A glutamate on a helix marks this site on the target, a Vgr related protein, and shares it with leucines, isoleucines and several loop residues. The binder is a nanobody of 125 residues.

Target sequence, possibly a single domain: MELIKLIKMLFTPIKDVNELNLIGMKHFPFKGYKYMMWCGNIIYRGNETPIISEESLTHETIHLMQAKVKGSWIKYYWSYFIQWMKGNPIIHPASSAYYTIPYEMEAYANQHNKEYIDNYHGQFLHCYVIKDRKKTYKLKGGTPRTWKVYLKTIKLEL

Starting nanobody: AVQLQASGGGFVQPGGSLRLSCAASGRTSRYKEMGWFRQAPGKEREFVSAINLKDGSTYYADSVKGRFTISRDNSKNTVYLQMNSLRAEDTATYYCAASLLVYPTTDLEPQYHYWGQGTQVTVSS

Co-folded model of the target and the binder:
């Protein structure tokens, strides 16, 4: 029942940045997560309404803008899945592969900058790539200090 | 930068009235709710009133219901708090706050992302 509701959201238009809403659900997000952004909705579990900081909201808004560039939620989440697979989730723990997703790298690197989404056209996404088994990071489009902290957090060797 | 400017405070006798204003500037199209909190010396900041900027719904702390009225002027990006029948216990610094989300509740400080510097209200003979 809730899963069907989530699937139907994939076919909804991509929202304006000012239309992100909180939605409570019984079974989602999965255990261990206070909330998730799904198709322009911030979904939280049960009766425990999360407190969402401006930084966290900026993070989710960057994902909304990434989806706007792709044109639909289905295209966005398919490209997101492909990016995750390129992070080698079988060789690296699945959570470690999450942090190597270019969409997530862009969001984490820039979530402190509430003006980042202004005139967003996906122009900096290419700065957040991990190439093949040789793993190359290119530090562009984000602040050097935030990017260095991010890399230390995920403990990737370059 | 986003700024909230609270004004309209002052000295008033018990039973009197004041009207507070909160003018918002910056990226105001993103504000979903605005509200008022107050803090008396030595006490924790407490919720007073809030208004949903999309649908106009208003919310009040029990201590001010029937005496205070919150309203808005979206053309001026300004929220007002009309305070009538003022009492000595209403003496506090009043803070305007804004939220980027509509929460199921309106009265928790962490729900508000932006804060003004406050305006002093003193009710004394």
């Amino acid at each position: 029942m809730e899963l069907i509701k989530l699937i139907k959201m994939l076919f909804t238009p991509i929202k304006d940045v000012n239309e992100l809403n909180l939605i409570g659900m019984k079974h989602f997000p999965f255990k261990g997560y206070k909330y998730m952004m799904w198709c322009g909705n911030i979904i939280y579990r049960g009766n425990e309404t999360p407190i969402i900081s401006e930084e966290s909201l900026t993070h989710e808004t960057i994902h909304l803008m990434q989806a706007k560039v792709k044109g639909s939620w289905i295209k966005y989440y398919w490209s997101y899945f492909i990016q995750w697979m390129k992070g080698n989730p079988i060789i690296h723990p699945a959570s470690s592969a999450y942090y190597t997703i270019p969409y997530e790298m862009e969001a984490y690197a820039n979530q402190h900058n509430k003006e980042y989404i202004d005139n967003y056209h996906g122009q900096f996404l290419h700065c957040y790539v991990i190439k093949d088994r040789k793993k190359t990071y290119k530090l562009k489009g984000g602040t050097p200090r935030t990017w260095k902290v991010y890399l230390k957090t995920i403990k990737l060797e370059l | 930068a986003v700024q909230l400017q609270a004004s309209g405070g002052g000295f008033v006798q018990p039973g009197g009235s004041l009207r507070l204003s909160c003018a918002a500037s910056g990226r105001t199209s993103r504000y979903k709710e605005m509200g008022w909190f107050r803090q008396a010396p030595g006490k924790e900041r407490e919720f007073v009133s809030a208004i949903n900027l999309k649908d106009g719904s208003t919310y009040y702390a029990d201590s001010v219901k029937g005496r205070f009225t919150i309203s808005r002027d979206n053309s001026k990006n300004t929220v007002y708090l009309q305070m009538n029948s003022l009492r000595a216990e209403d003496t506090a610094t009043y803070y305007c706050a804004a939220s980027l989300l509509v929460y199921p509740t309106t009265d928790l400080e962490p729900q508000y992302h932006y804060w003004g510097q406050g305006t002093q209200v003193t009710v004394s003979s």

Numbering runs sequentially along each chain, without an antibody scheme. Every structure and every effect on binding here comes from computation, and none has been measured.

At the start, the nanobody's CDR3 loop sets L100, H113 and Y114 against that glutamate, target E54, while other CDR3 residues cover target L22, T49, I51, I52 and L57. CDR1 reaches target N18 and D118.

Binder R27, in CDR1, forms a salt bridge with target D118. How would you characterise the outcome of R27E? Predicted binding is impaired. The glutamate pairs with target K114 but also sits near the negative charge of target E115, so the new bridge probably fails to repay the lost one and the repulsion.

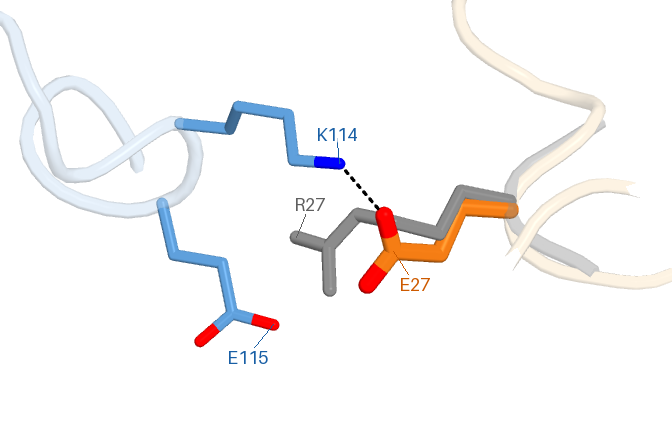
R27E beside target K114 and E115, with the old side chain gray, the new one orange and target residues blue. Throughout, dashed lines are the polar contacts of just the one model drawn; the text counts only contacts that most of the models share.

Binder R30, also in CDR1, only grazes target V17, N18, K114 and I117. Which is expected to bind more tightly, the R30L variant or the starting design? The starting design, by a wide margin. The variant cannot be placed reliably on the target. Arginine's light contacts do not explain so large a loss, though its charge or polar tip may matter.

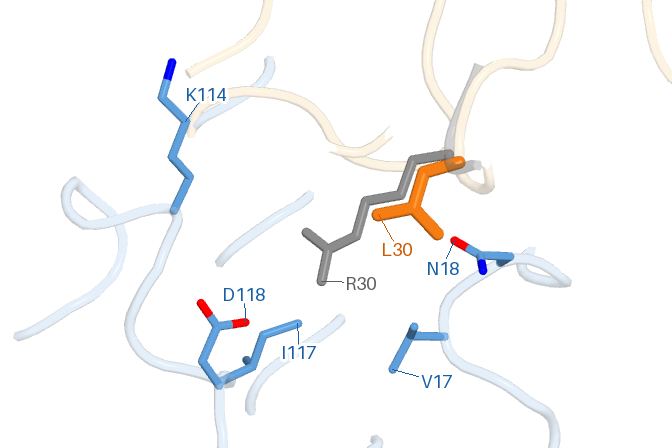
R30L with target V17, N18, K114, I117 and D118.

R30K keeps a positive charge at that same lightly touching position. Should you worry that it harms binding? Yes, binding is predicted to worsen, and the variant's placement is uncertain. Lysine costs less than leucine, which suggests that charge helps but cannot replace arginine's reach or hydrogen bonding.

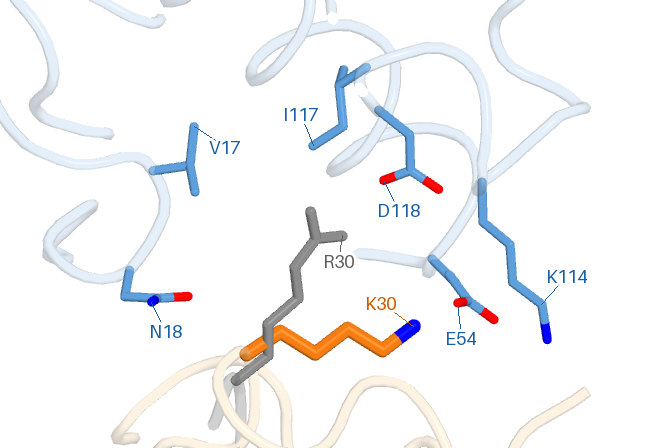
R30K with nearby target residues, including V17, N18 and K114.

How does binding shift, if at all, when R30F puts an aromatic ring where the arginine skims target V17 and I117? It shifts sharply downward in the prediction, and no dependable complex emerges. Those hydrophobic neighbours apparently do not make this a place for a nonpolar side chain.

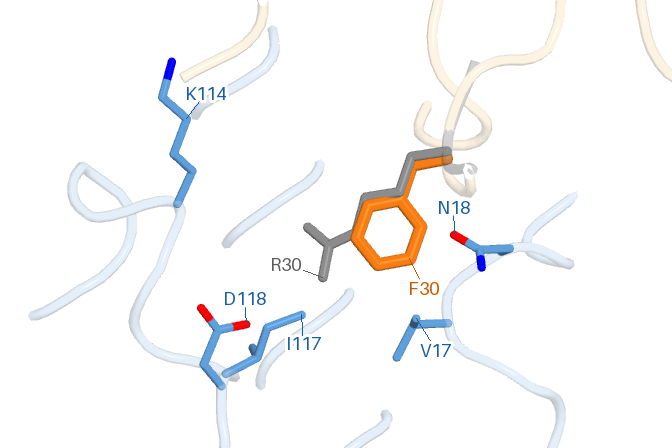
R30F with target V17, N18, K114, I117 and D118.

Is binding lost with R27K, which swaps the arginine bridging to target D118 for another positive residue? Yes, predicted binding declines steeply, and the starting design stays ahead. There is no trustworthy pose from which to read a cause. Charge alone is unlikely to be the reason, since reversing it costs less.

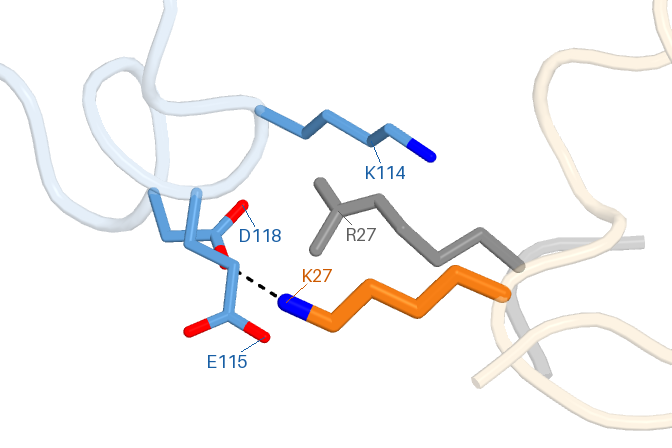
R27K with target K114, E115 and D118.

Binder P110, in CDR3, rests against target I51. What is the outcome of P110L? Modelled binding is essentially unchanged, so proline stays. Leucine lies against the same isoleucine, suggesting that either nonpolar side chain can supply this contact.

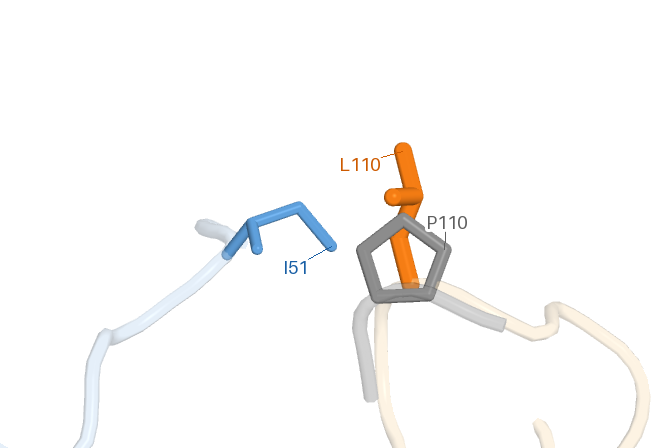
P110L with target I51.

Binder L101, in CDR3, nestles against target I52 and L57. Does the L101Y variant or the best design so far have the tighter predicted binding? The best design so far does, and the gap is large. With tyrosine, the nanobody finds no convincing position. A bulky ring with a polar hydroxyl may fit poorly on this aliphatic patch.

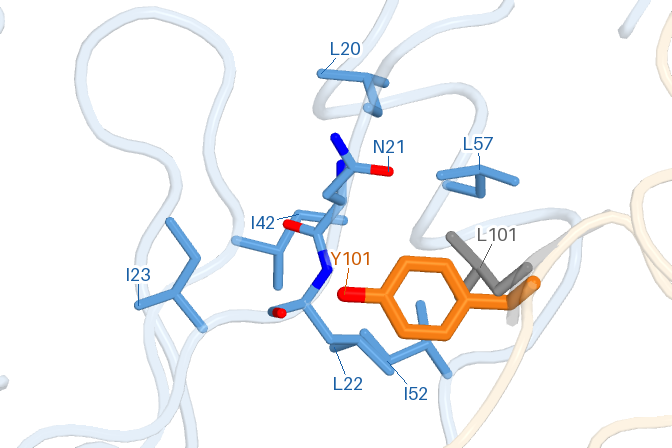
L101Y with surrounding target residues, including L22, I42, I52 and L57.

Binder Y114, in CDR3, lies against target E54 and forms a hydrogen bond with it. Is Y114F cause for concern? Yes, binding is expected to weaken, and the bound arrangement becomes doubtful. Phenylalanine lacks only the hydroxyl, so the lost hydrogen bond to the glutamate is the likely cause.

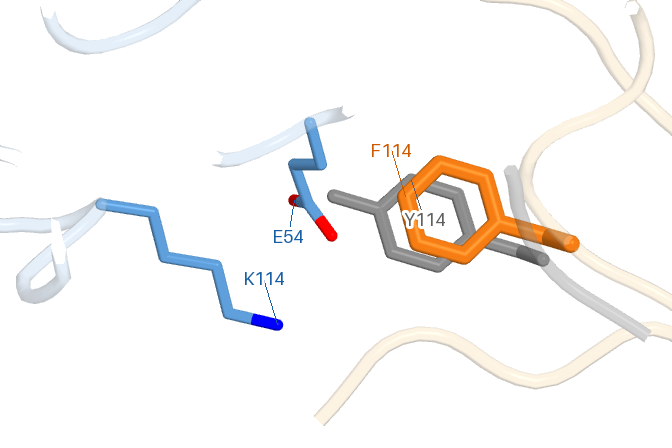
Y114F with target E54 and K114.

Binder Q111, in CDR3, makes only glancing contact with target I51. Which way, if either, does binding move with Q111Y? Computed binding moves upward, and this variant becomes the best design so far. The tyrosine settles against target T49, probably because its broad ring offers the target loop more packing surface than a flexible glutamine does.

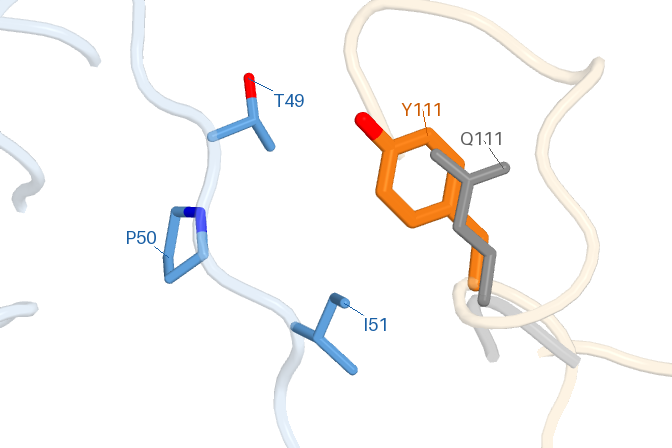
Q111Y with target T49, P50 and I51.

With Y111 in place, binder R27 still pairs with target D118. Is binding lost with R27K in this design? No, it is predicted to be preserved, though without a gain the arginine stays. This time lysine keeps the salt bridge to D118. The improved CDR3 contact may steady the complex enough to tolerate the swap, a reminder that an outcome can depend on the rest of the design.

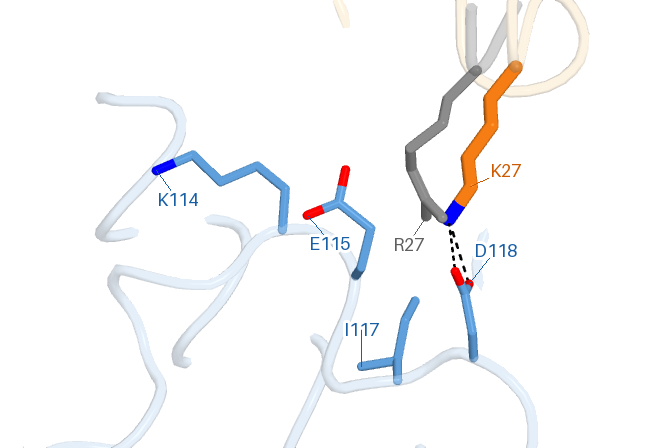
R27K with target K114, E115, I117 and D118.

Binder Y103, in CDR3, presses on target L22 and T49 and forms a hydrogen bond with the backbone of target I52. How would you describe the effect of Y103L? Predicted binding is severely impaired, with no reliable pose. Leucine is shorter and has no hydroxyl, so it probably cannot reproduce this combination of packing and polar contact.

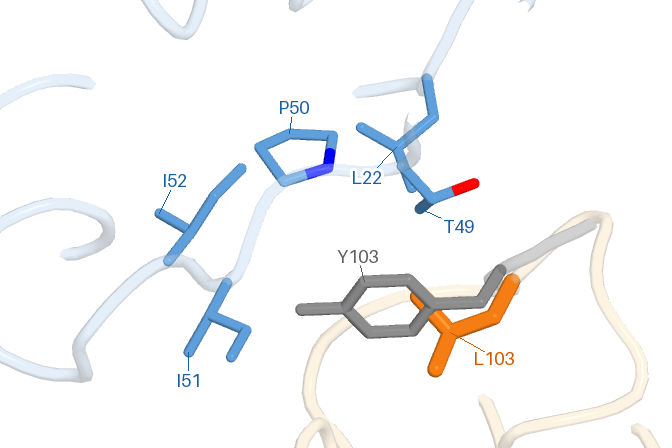
Y103L with target L22, T49, P50, I51 and I52.

In the best design so far, binder R30 just brushes target N18 and K114. Which should bind more tightly, that design or its R30D variant? The prediction strongly favors keeping arginine, and leaves the variant's position unresolved. Aspartate is short and negative, and its result fits the inference that this position needs both length and positive charge.

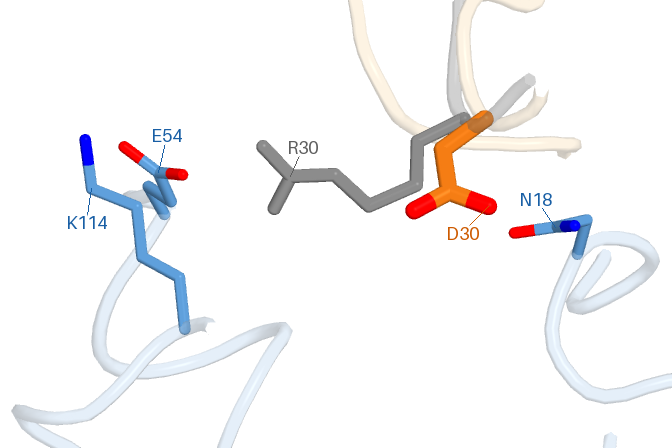
R30D with target N18, E54 and K114.

Binder K32, in CDR1, leans on target N18 and donates a hydrogen bond to its backbone. Should you fear that K32R will spoil binding? No, it is predicted to enhance it, and the swap is carried forward. Arginine keeps those contacts, adds a hydrogen bond to the backbone of target L20 and lies against target E19. Binder S29 also gains a backbone hydrogen bond to target N18. Arginine's forked tip probably spans backbone carbonyls that lysine cannot reach together.

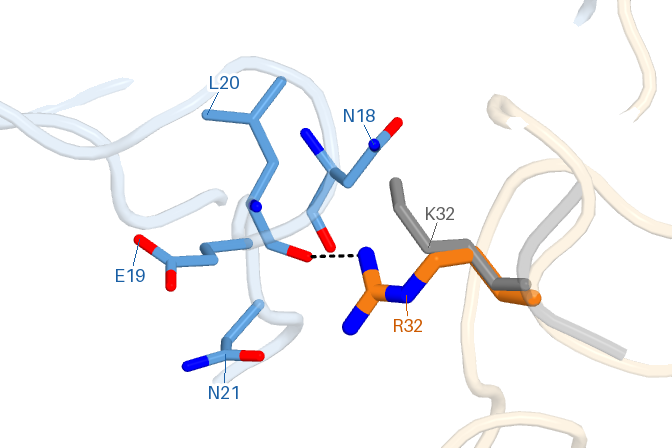
K32R with target N18, E19, L20 and N21.

Binder E33, in CDR1, has no lasting contact with the target. How does binding shift, if at all, with E33I? It shifts upward in the model, so I33 joins Y111 and R32. Isoleucine makes no lasting contact either, but binder R30 gains a hydrogen bond to target N18. The benefit seems indirect, perhaps from a change in how CDR1 sits or from removing a negative charge.

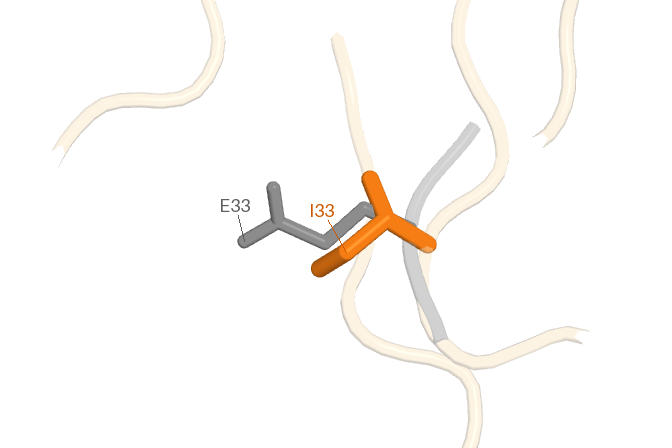
E33I, with no target residue close enough to be drawn.

Binder V102, in CDR3, has only faint contact with target L22. Is binding lost with V102I? No, computed binding holds about level, and valine stays. Isoleucine touches L22 just as faintly, so its extra carbon appears to add nothing useful.

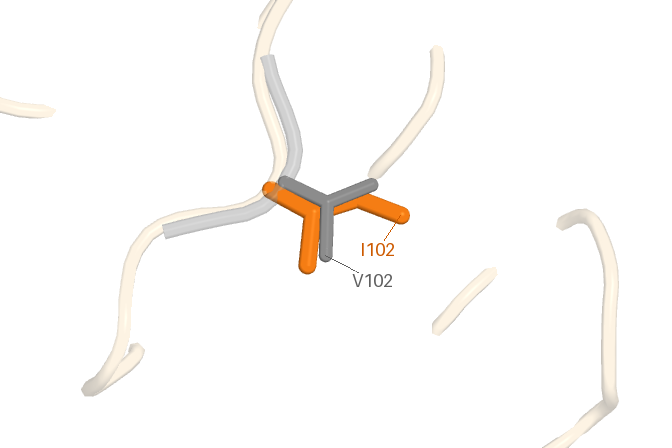
V102I, with no target residue close enough to be drawn.

The best design overall carries K32R, E33I and Q111Y. It is predicted to bind far better than the start, and its interface is modelled with confidence.

Final nanobody: AVQLQASGGGFVQPGGSLRLSCAASGRTSRYRIMGWFRQAPGKEREFVSAINLKDGSTYYADSVKGRFTISRDNSKNTVYLQMNSLRAEDTATYYCAASLLVYPTTDLEPYYHYWGQGTQVTVSS

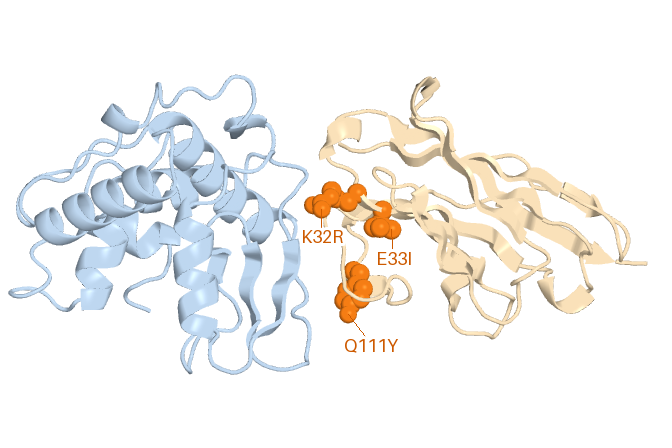
The final complex, with the target pale blue, the binder pale orange and the side chains from K32R, E33I and Q111Y as orange spheres.

The predictions favor a binder whose CDR3 combines nonpolar packing with well-placed hydrogen bonds. Leucine at binder position 101 suits target I52 and L57, tyrosine at 103 links target L22, T49 and the I52 backbone, and tyrosine at 114 offers its hydroxyl to target E54. Tyrosine is also preferred at 111, where it rests on target I51 in the final complex. Binder L100, P104 and H113 add contacts, and binder K54 in CDR2 pairs with target E19, but no variant tests these. Binder positions 102 and 110 each tolerate the nonpolar swap tried.

In CDR1, the predictions favor arginines: at 27 for target K114 and D118, at 30 for target V17 and N18, and at 32 for the backbone of target N18 and L20. Beside them, isoleucine does better than glutamate at 33. The changes to avoid are acidic residues at 27 or 30, hydrophobic residues or even lysine at 30, tyrosine at 101, leucine at 103 and loss of the hydroxyl at 114. Lysine at 27 is a risk, tolerated here only once Y111 is present.